Designing a minibinder for a probable acetolactate synthase small subunit

The target is a probable acetolactate synthase small subunit, or possibly one domain of it. The site is a mostly helical surface, with hydrophobic side chains bordered by charged residues on helices, strands and loops.

Target sequence: MKHTIAVLVENKPGVLARVAGLFRRRGFNIESLTVGTTERDDLSRMTIVVEGDDKVVEQVIKQLNKLIETIKVSEITESSVERELCLIRVHAPPEKRGEIVELTNIFRARIVDVSRDSFIIEVTGDEDKVSAFIDLMRQYGIKELARTGKVAMVRGNKK

Starting binder, 90 residues: GLKEAKNFKRTLLKFFRSLLRFLKRVADGFDSGMTPEESTESFKLAKRLILKRKKAHPQYSKLYSKAYRKLSKLYKRFIAVAKAKKAAAQ

Every structure and outcome here is computed, and nothing about binding has been measured. Each mutant carries one substitution in the binder and is compared with the parent sequence, the best design up to that point.

1. Q: Binder Ala46, in helix 2, rests against target Ile106. What does A46L do? A: The calculation strongly disfavors it. Leucine still touches Ile106, but contacts shift along binder helix 1, suggesting that the larger side chain crowds a snug fit.

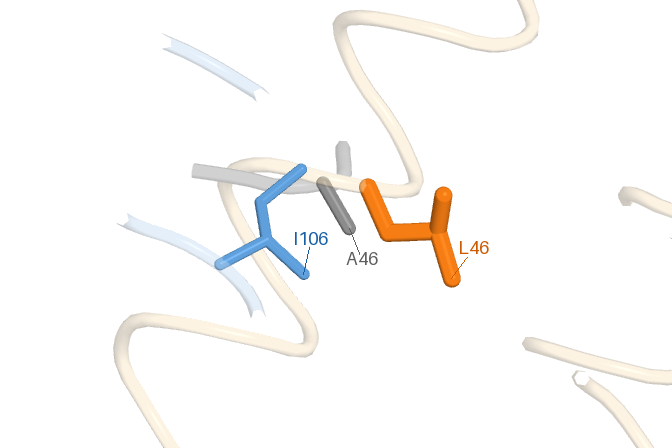
A46L beside target Ile106, with the old side chain gray, the new one orange and the target's residues blue. Throughout, dashed lines are the polar contacts of just the one model drawn; the text counts only contacts that most of the models share.

2. Q: Binder Ser65, in helix 3, has no lasting contact with the target. Does S65D matter? A: The mutant performs about like the parent sequence, which is retained. Aspartate also stays clear of the target, probably leaving the interface undisturbed.

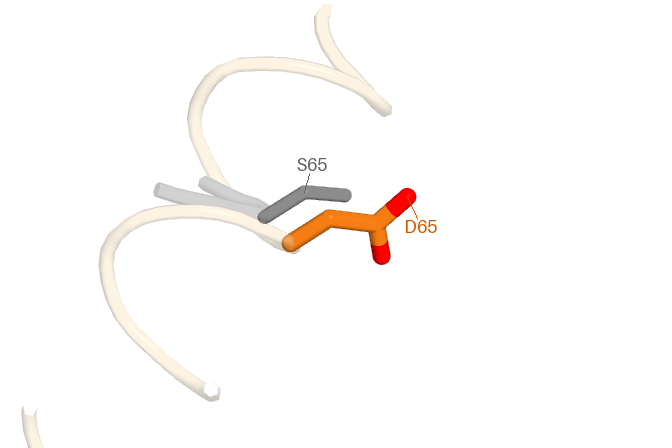
S65D, with no target residue close enough to draw.

3. Q: Binder Ser42, in helix 2, touches target Ile106 and hydrogen-bonds to its backbone. How does S42H fare? A: It underperforms badly in silico. No reliable bound arrangement emerges, perhaps because a histidine ring cannot fit where the small hydroxyl reaches the backbone.

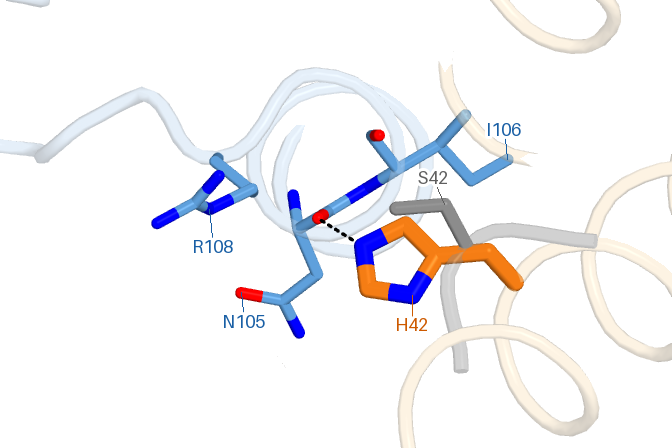
S42H with target Asn105, Ile106 and Arg108.

4. Q: Binder Arg25, in helix 1, forms salt bridges with target Asp126 and Asp128. What follows from R25E? A: The substitution is disfavored by the calculation. Glutamate puts a negative charge beside those aspartates, likely turning attraction into repulsion.

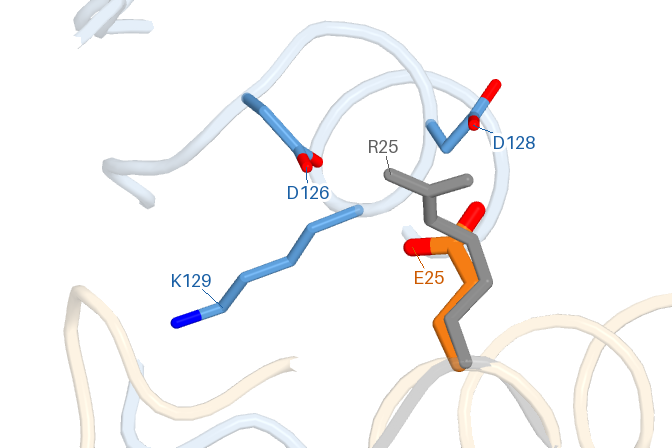
R25E with target Asp126, Asp128 and Lys129.

5. Q: Binder Asp31, in a loop, forms salt bridges with target Arg83 and Arg155. What is the effect of D31Q? A: This mutant underperforms in silico. Neutral glutamine loses the bridges and only grazes target Asp126, suggesting that the negative charge matters.

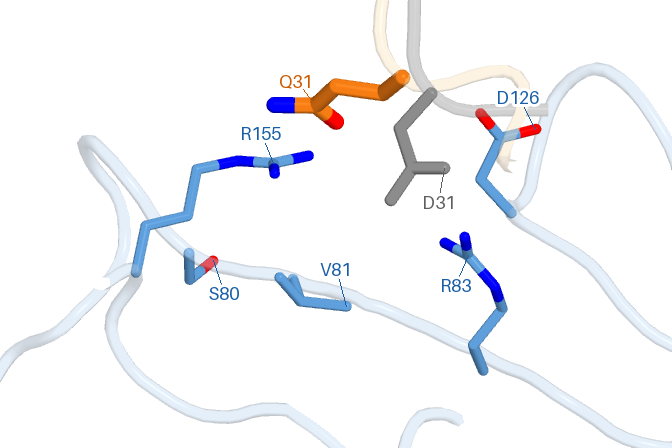
D31Q with target Ser80, Val81, Arg83, Asp126 and Arg155.

6. Q: Binder Phe15, in helix 1, lies against target Leu103 and Leu136. How does F15M compare? A: The calculation has no real preference, so phenylalanine stays. Methionine loses Leu103 but keeps Leu136, and its hydrophobic chain seems an adequate stand-in for the ring.

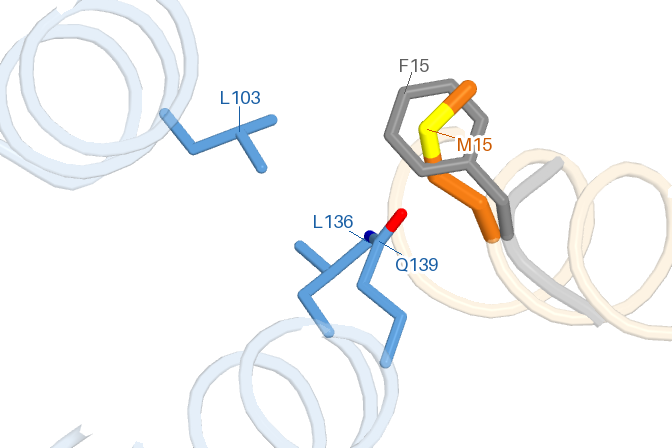
F15M with target Leu103, Leu136 and Gln139.

7. Q: Binder Leu45, in helix 2, touches target Asn105 and Ile106. What happens with L45V? A: The calculation disfavors it. Valine keeps Ile106 and trades Asn105 for target Glu102. Its shorter, beta-branched side chain may fit less well and is generally less suited to a helix.

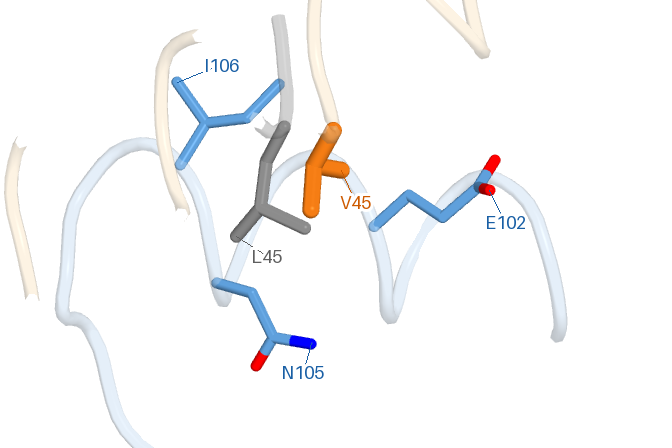
L45V with target Glu102, Asn105 and Ile106.

8. Q: Binder Ser18, in helix 1, sits against target Leu136. What does S18I bring? A: It outperforms by a wide margin in silico and becomes the parent sequence. Isoleucine contacts target Ala132, Asp135 and Leu136, probably filling a largely nonpolar space that serine leaves open. The gain comes despite lost salt bridges from binder Arg21 to target Asp135 and from binder Glu38 to target Arg108.

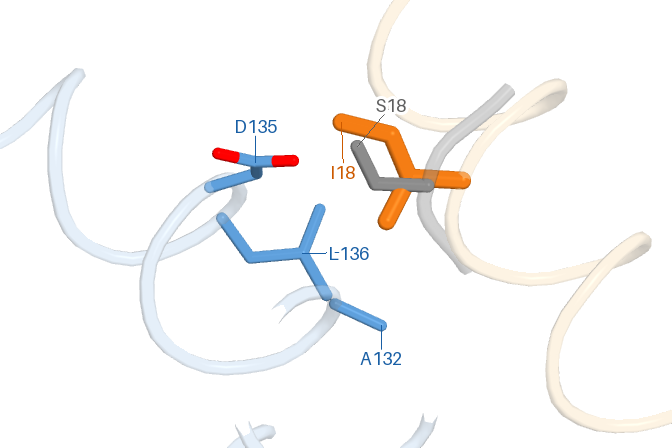
S18I with target Ala132, Asp135 and Leu136.

9. Q: Binder Asp31 still pairs with target Arg83 and Arg155 from its loop. How does D31K fare? A: It is heavily disfavored by the calculation. Lysine only brushes those arginines and target Ser80 and Asp126. Like glutamine, it forfeits the salt bridges, and its positive charge probably adds repulsion.

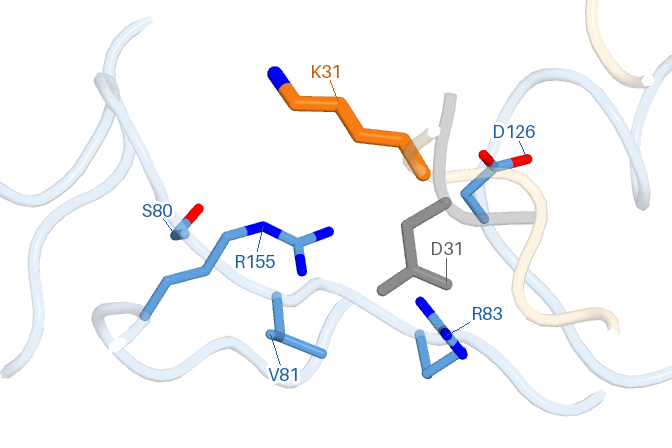
D31K with target Ser80, Val81, Arg83, Asp126 and Arg155.

10. Q: Binder Phe22, in helix 1, nestles against target Phe107 and Lys129. What comes of F22P? A: The mutant underperforms in silico. Proline makes no lasting target contact and the binder shifts, its Phe15 leaving target Leu103 and Leu136 and its Ile18 leaving target Ala132. Both the missing aromatic ring and proline's tendency to disrupt helices could contribute.

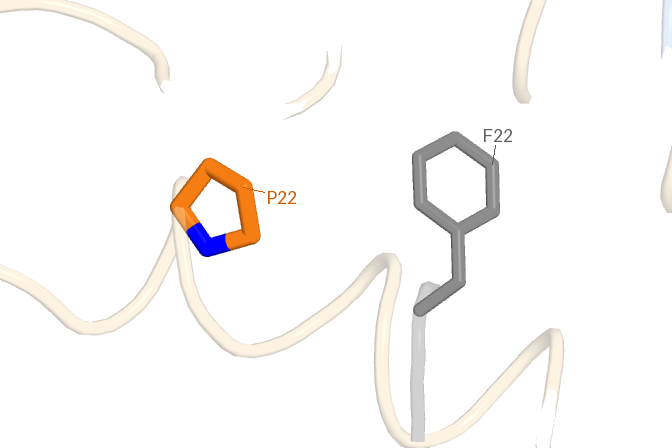
F22P, with the old binder laid onto the new pose and no target residue close enough to draw.

11. Q: Binder Arg53, in helix 2, now only skims target Glu99, Glu102 and Tyr140. Does R53K change things? A: The two come out about level, and arginine is kept. Lysine forms a salt bridge with Glu99, but either positive side chain seems to suit this acidic edge.

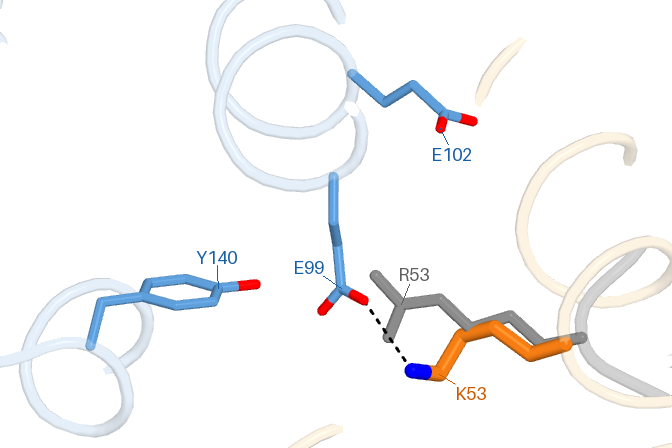
R53K with target Glu99, Glu102 and Tyr140.

12. Q: Binder Leu45, in helix 2, currently rests on target Asn105. What does L45W do? A: The calculation favors the parent sequence. Tryptophan reaches target Glu102, Asn105 and Ile106, but binder Leu49 loses its contact with Ile106. Since valine also falls short, leucine's size and shape may fit best of those tried.

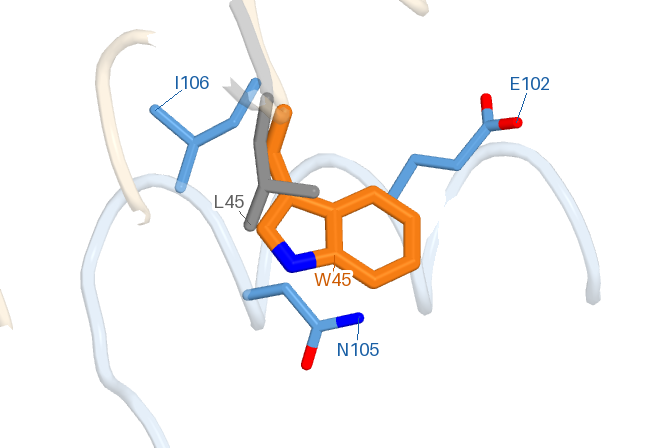
L45W with target Glu102, Asn105 and Ile106.

13. Q: Binder Phe15 covers target Leu103 and Leu136 from helix 1. How does F15D compare? A: It underperforms in silico. Aspartate keeps Leu136 and hydrogen-bonds to target Gln139, but loses Leu103. Methionine loses that contact without penalty, so the likelier cost is placing a charge against a hydrophobic patch.

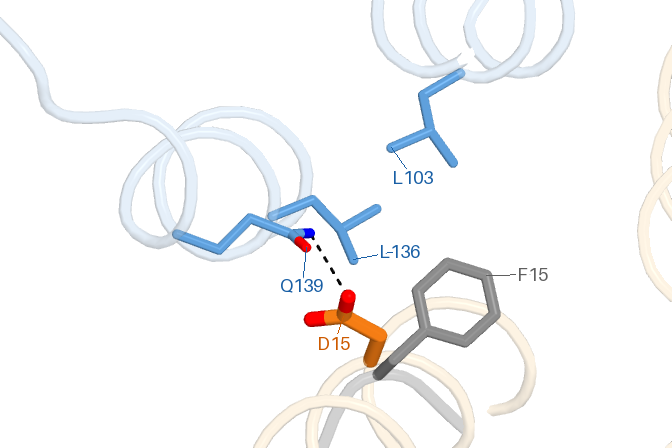
F15D with target Leu103, Leu136 and Gln139.

14. Q: Binder Ser32, in the loop, lies in faint contact with target Thr124, Gly125, Asp126 and Lys129. What follows from S32V? A: The calculation favors it, and it joins S18I in the parent sequence. Valine presses against Asp126 and Lys129, and its backbone hydrogen-bonds to that of Asp126. The branched side chain may help seat the loop.

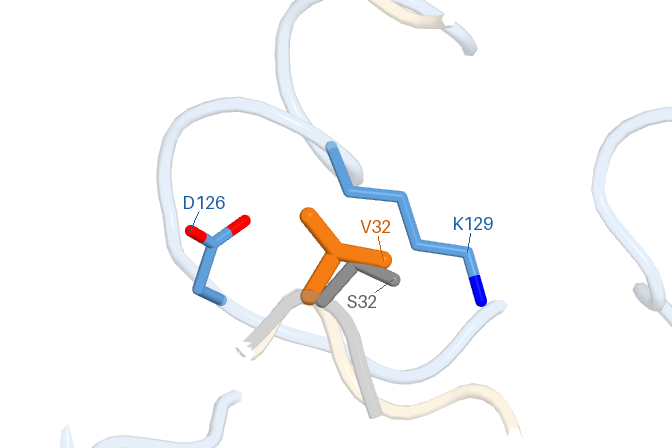
S32V with target Asp126 and Lys129.

15. Q: Binder Lys6, in helix 1, makes no regular target contact. What is the effect of K6R? A: Little changes in silico, and lysine remains. Arginine preserves the charge and likewise stays off the target, which probably explains the tie.

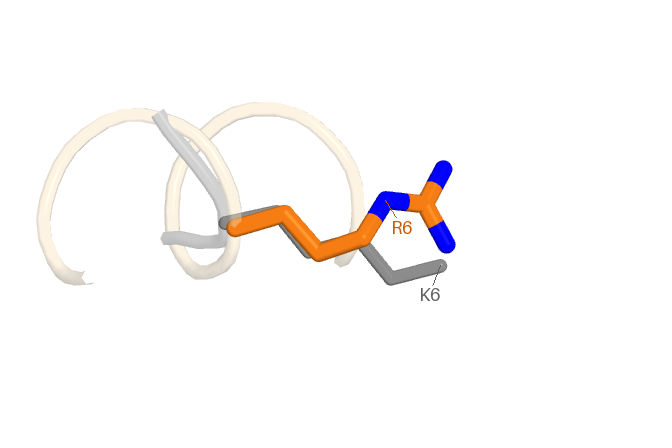
K6R, with no target residue near enough to show.

16. Q: Binder Tyr64, in helix 3, has no persistent target contact. What happens with Y64A? A: The mutant is disfavored by the calculation. Alanine makes no contact either, yet binder Val32 loses its hold on target Asp126 and binder Leu49 shifts from target Glu102 to Leu103. Direct contacts cannot explain this, though tyrosine may support the binder's own fold.

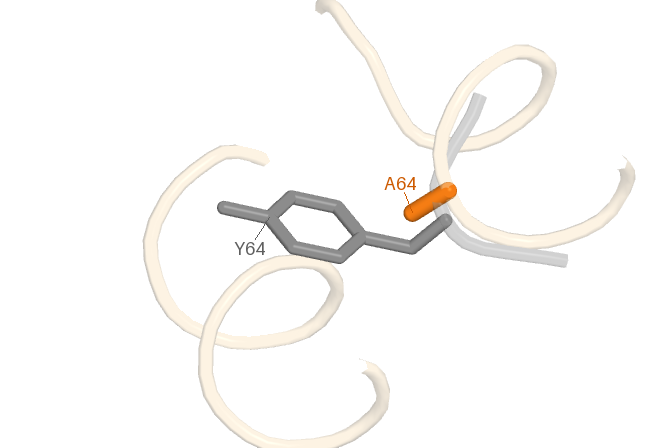
Y64A, with no target residue close enough to draw.

17. Q: Binder Arg25, in helix 1, remains paired with target Asp126 and Asp128. How does R25H fare? A: It performs about equally in silico and is not carried forward. Histidine hydrogen-bonds to both aspartates, although binder Val32 loses its backbone bond to Asp126. Taken with R25E, this suggests that a hydrogen-bond donor can serve here, while a negative charge is costly.

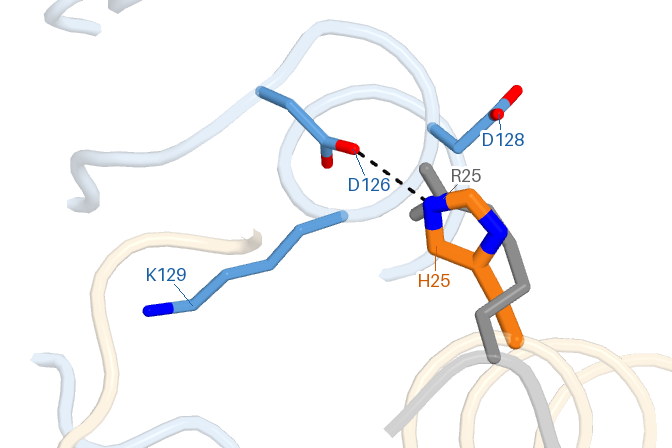
R25H with target Asp126, Asp128 and Lys129.

18. Q: Binder Leu2, at the start of helix 1, makes no sustained target contact. Does L2K matter? A: The calculation finds little difference, so leucine is retained. Lysine also stays off the target, presumably too remote to affect the interface.

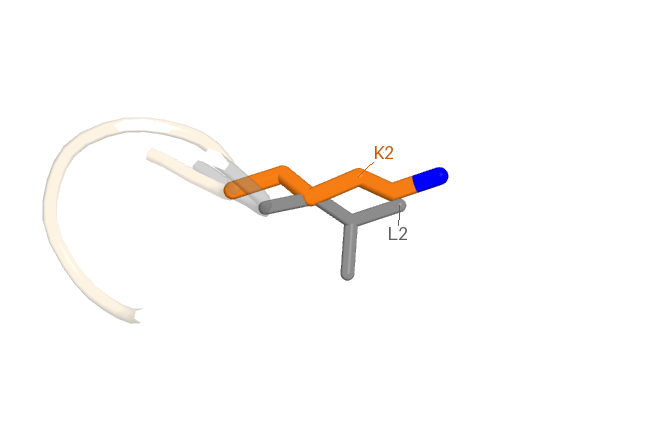
L2K, with no target residue near enough to show.

The best design overall carries S18I and S32V. It far outperforms the starting binder in silico, and its interface is predicted with confidence.

Final binder: GLKEAKNFKRTLLKFFRILLRFLKRVADGFDVGMTPEESTESFKLAKRLILKRKKAHPQYSKLYSKAYRKLSKLYKRFIAVAKAKKAAAQ

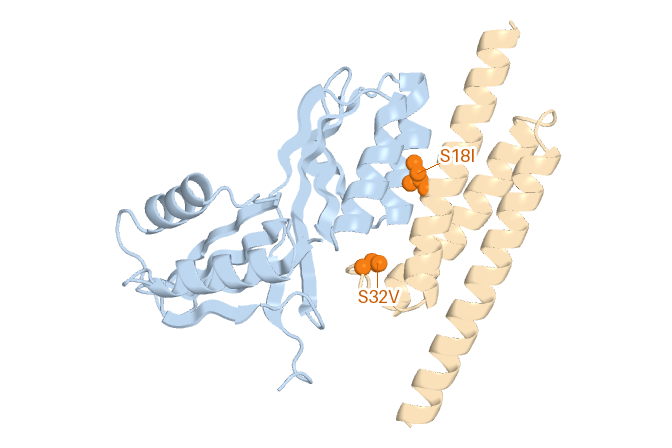
The final complex, with the target pale blue, the binder pale orange and the side chains that differ from the start shown as orange spheres.

What does this target want from a binder? The predictions favor a hydrophobic face on binder helix 1: phenylalanine or methionine at 15 against target Leu136, isoleucine at 18 over target Ala132 and Leu136, and phenylalanine at 22 against target Phe107 and Lys129. On helix 2, they favor small residues at 42 and 46 facing target Ile106, with leucine at 45.

Around this core, the predictions favor aspartate at binder position 31 for target Arg83 and Arg155, valine at 32 to seat the loop, and arginine or histidine at 25 for target Asp126 and Asp128. Arginine and lysine serve about equally at 53, beside target Glu99 and Glu102.

They disfavor added bulk at binder positions 42 and 46, valine or tryptophan at 45, negative charge at 15 or 25, loss of the negative charge at 31, and proline at 22. They also favor keeping binder Tyr64, even though it lies outside the interface.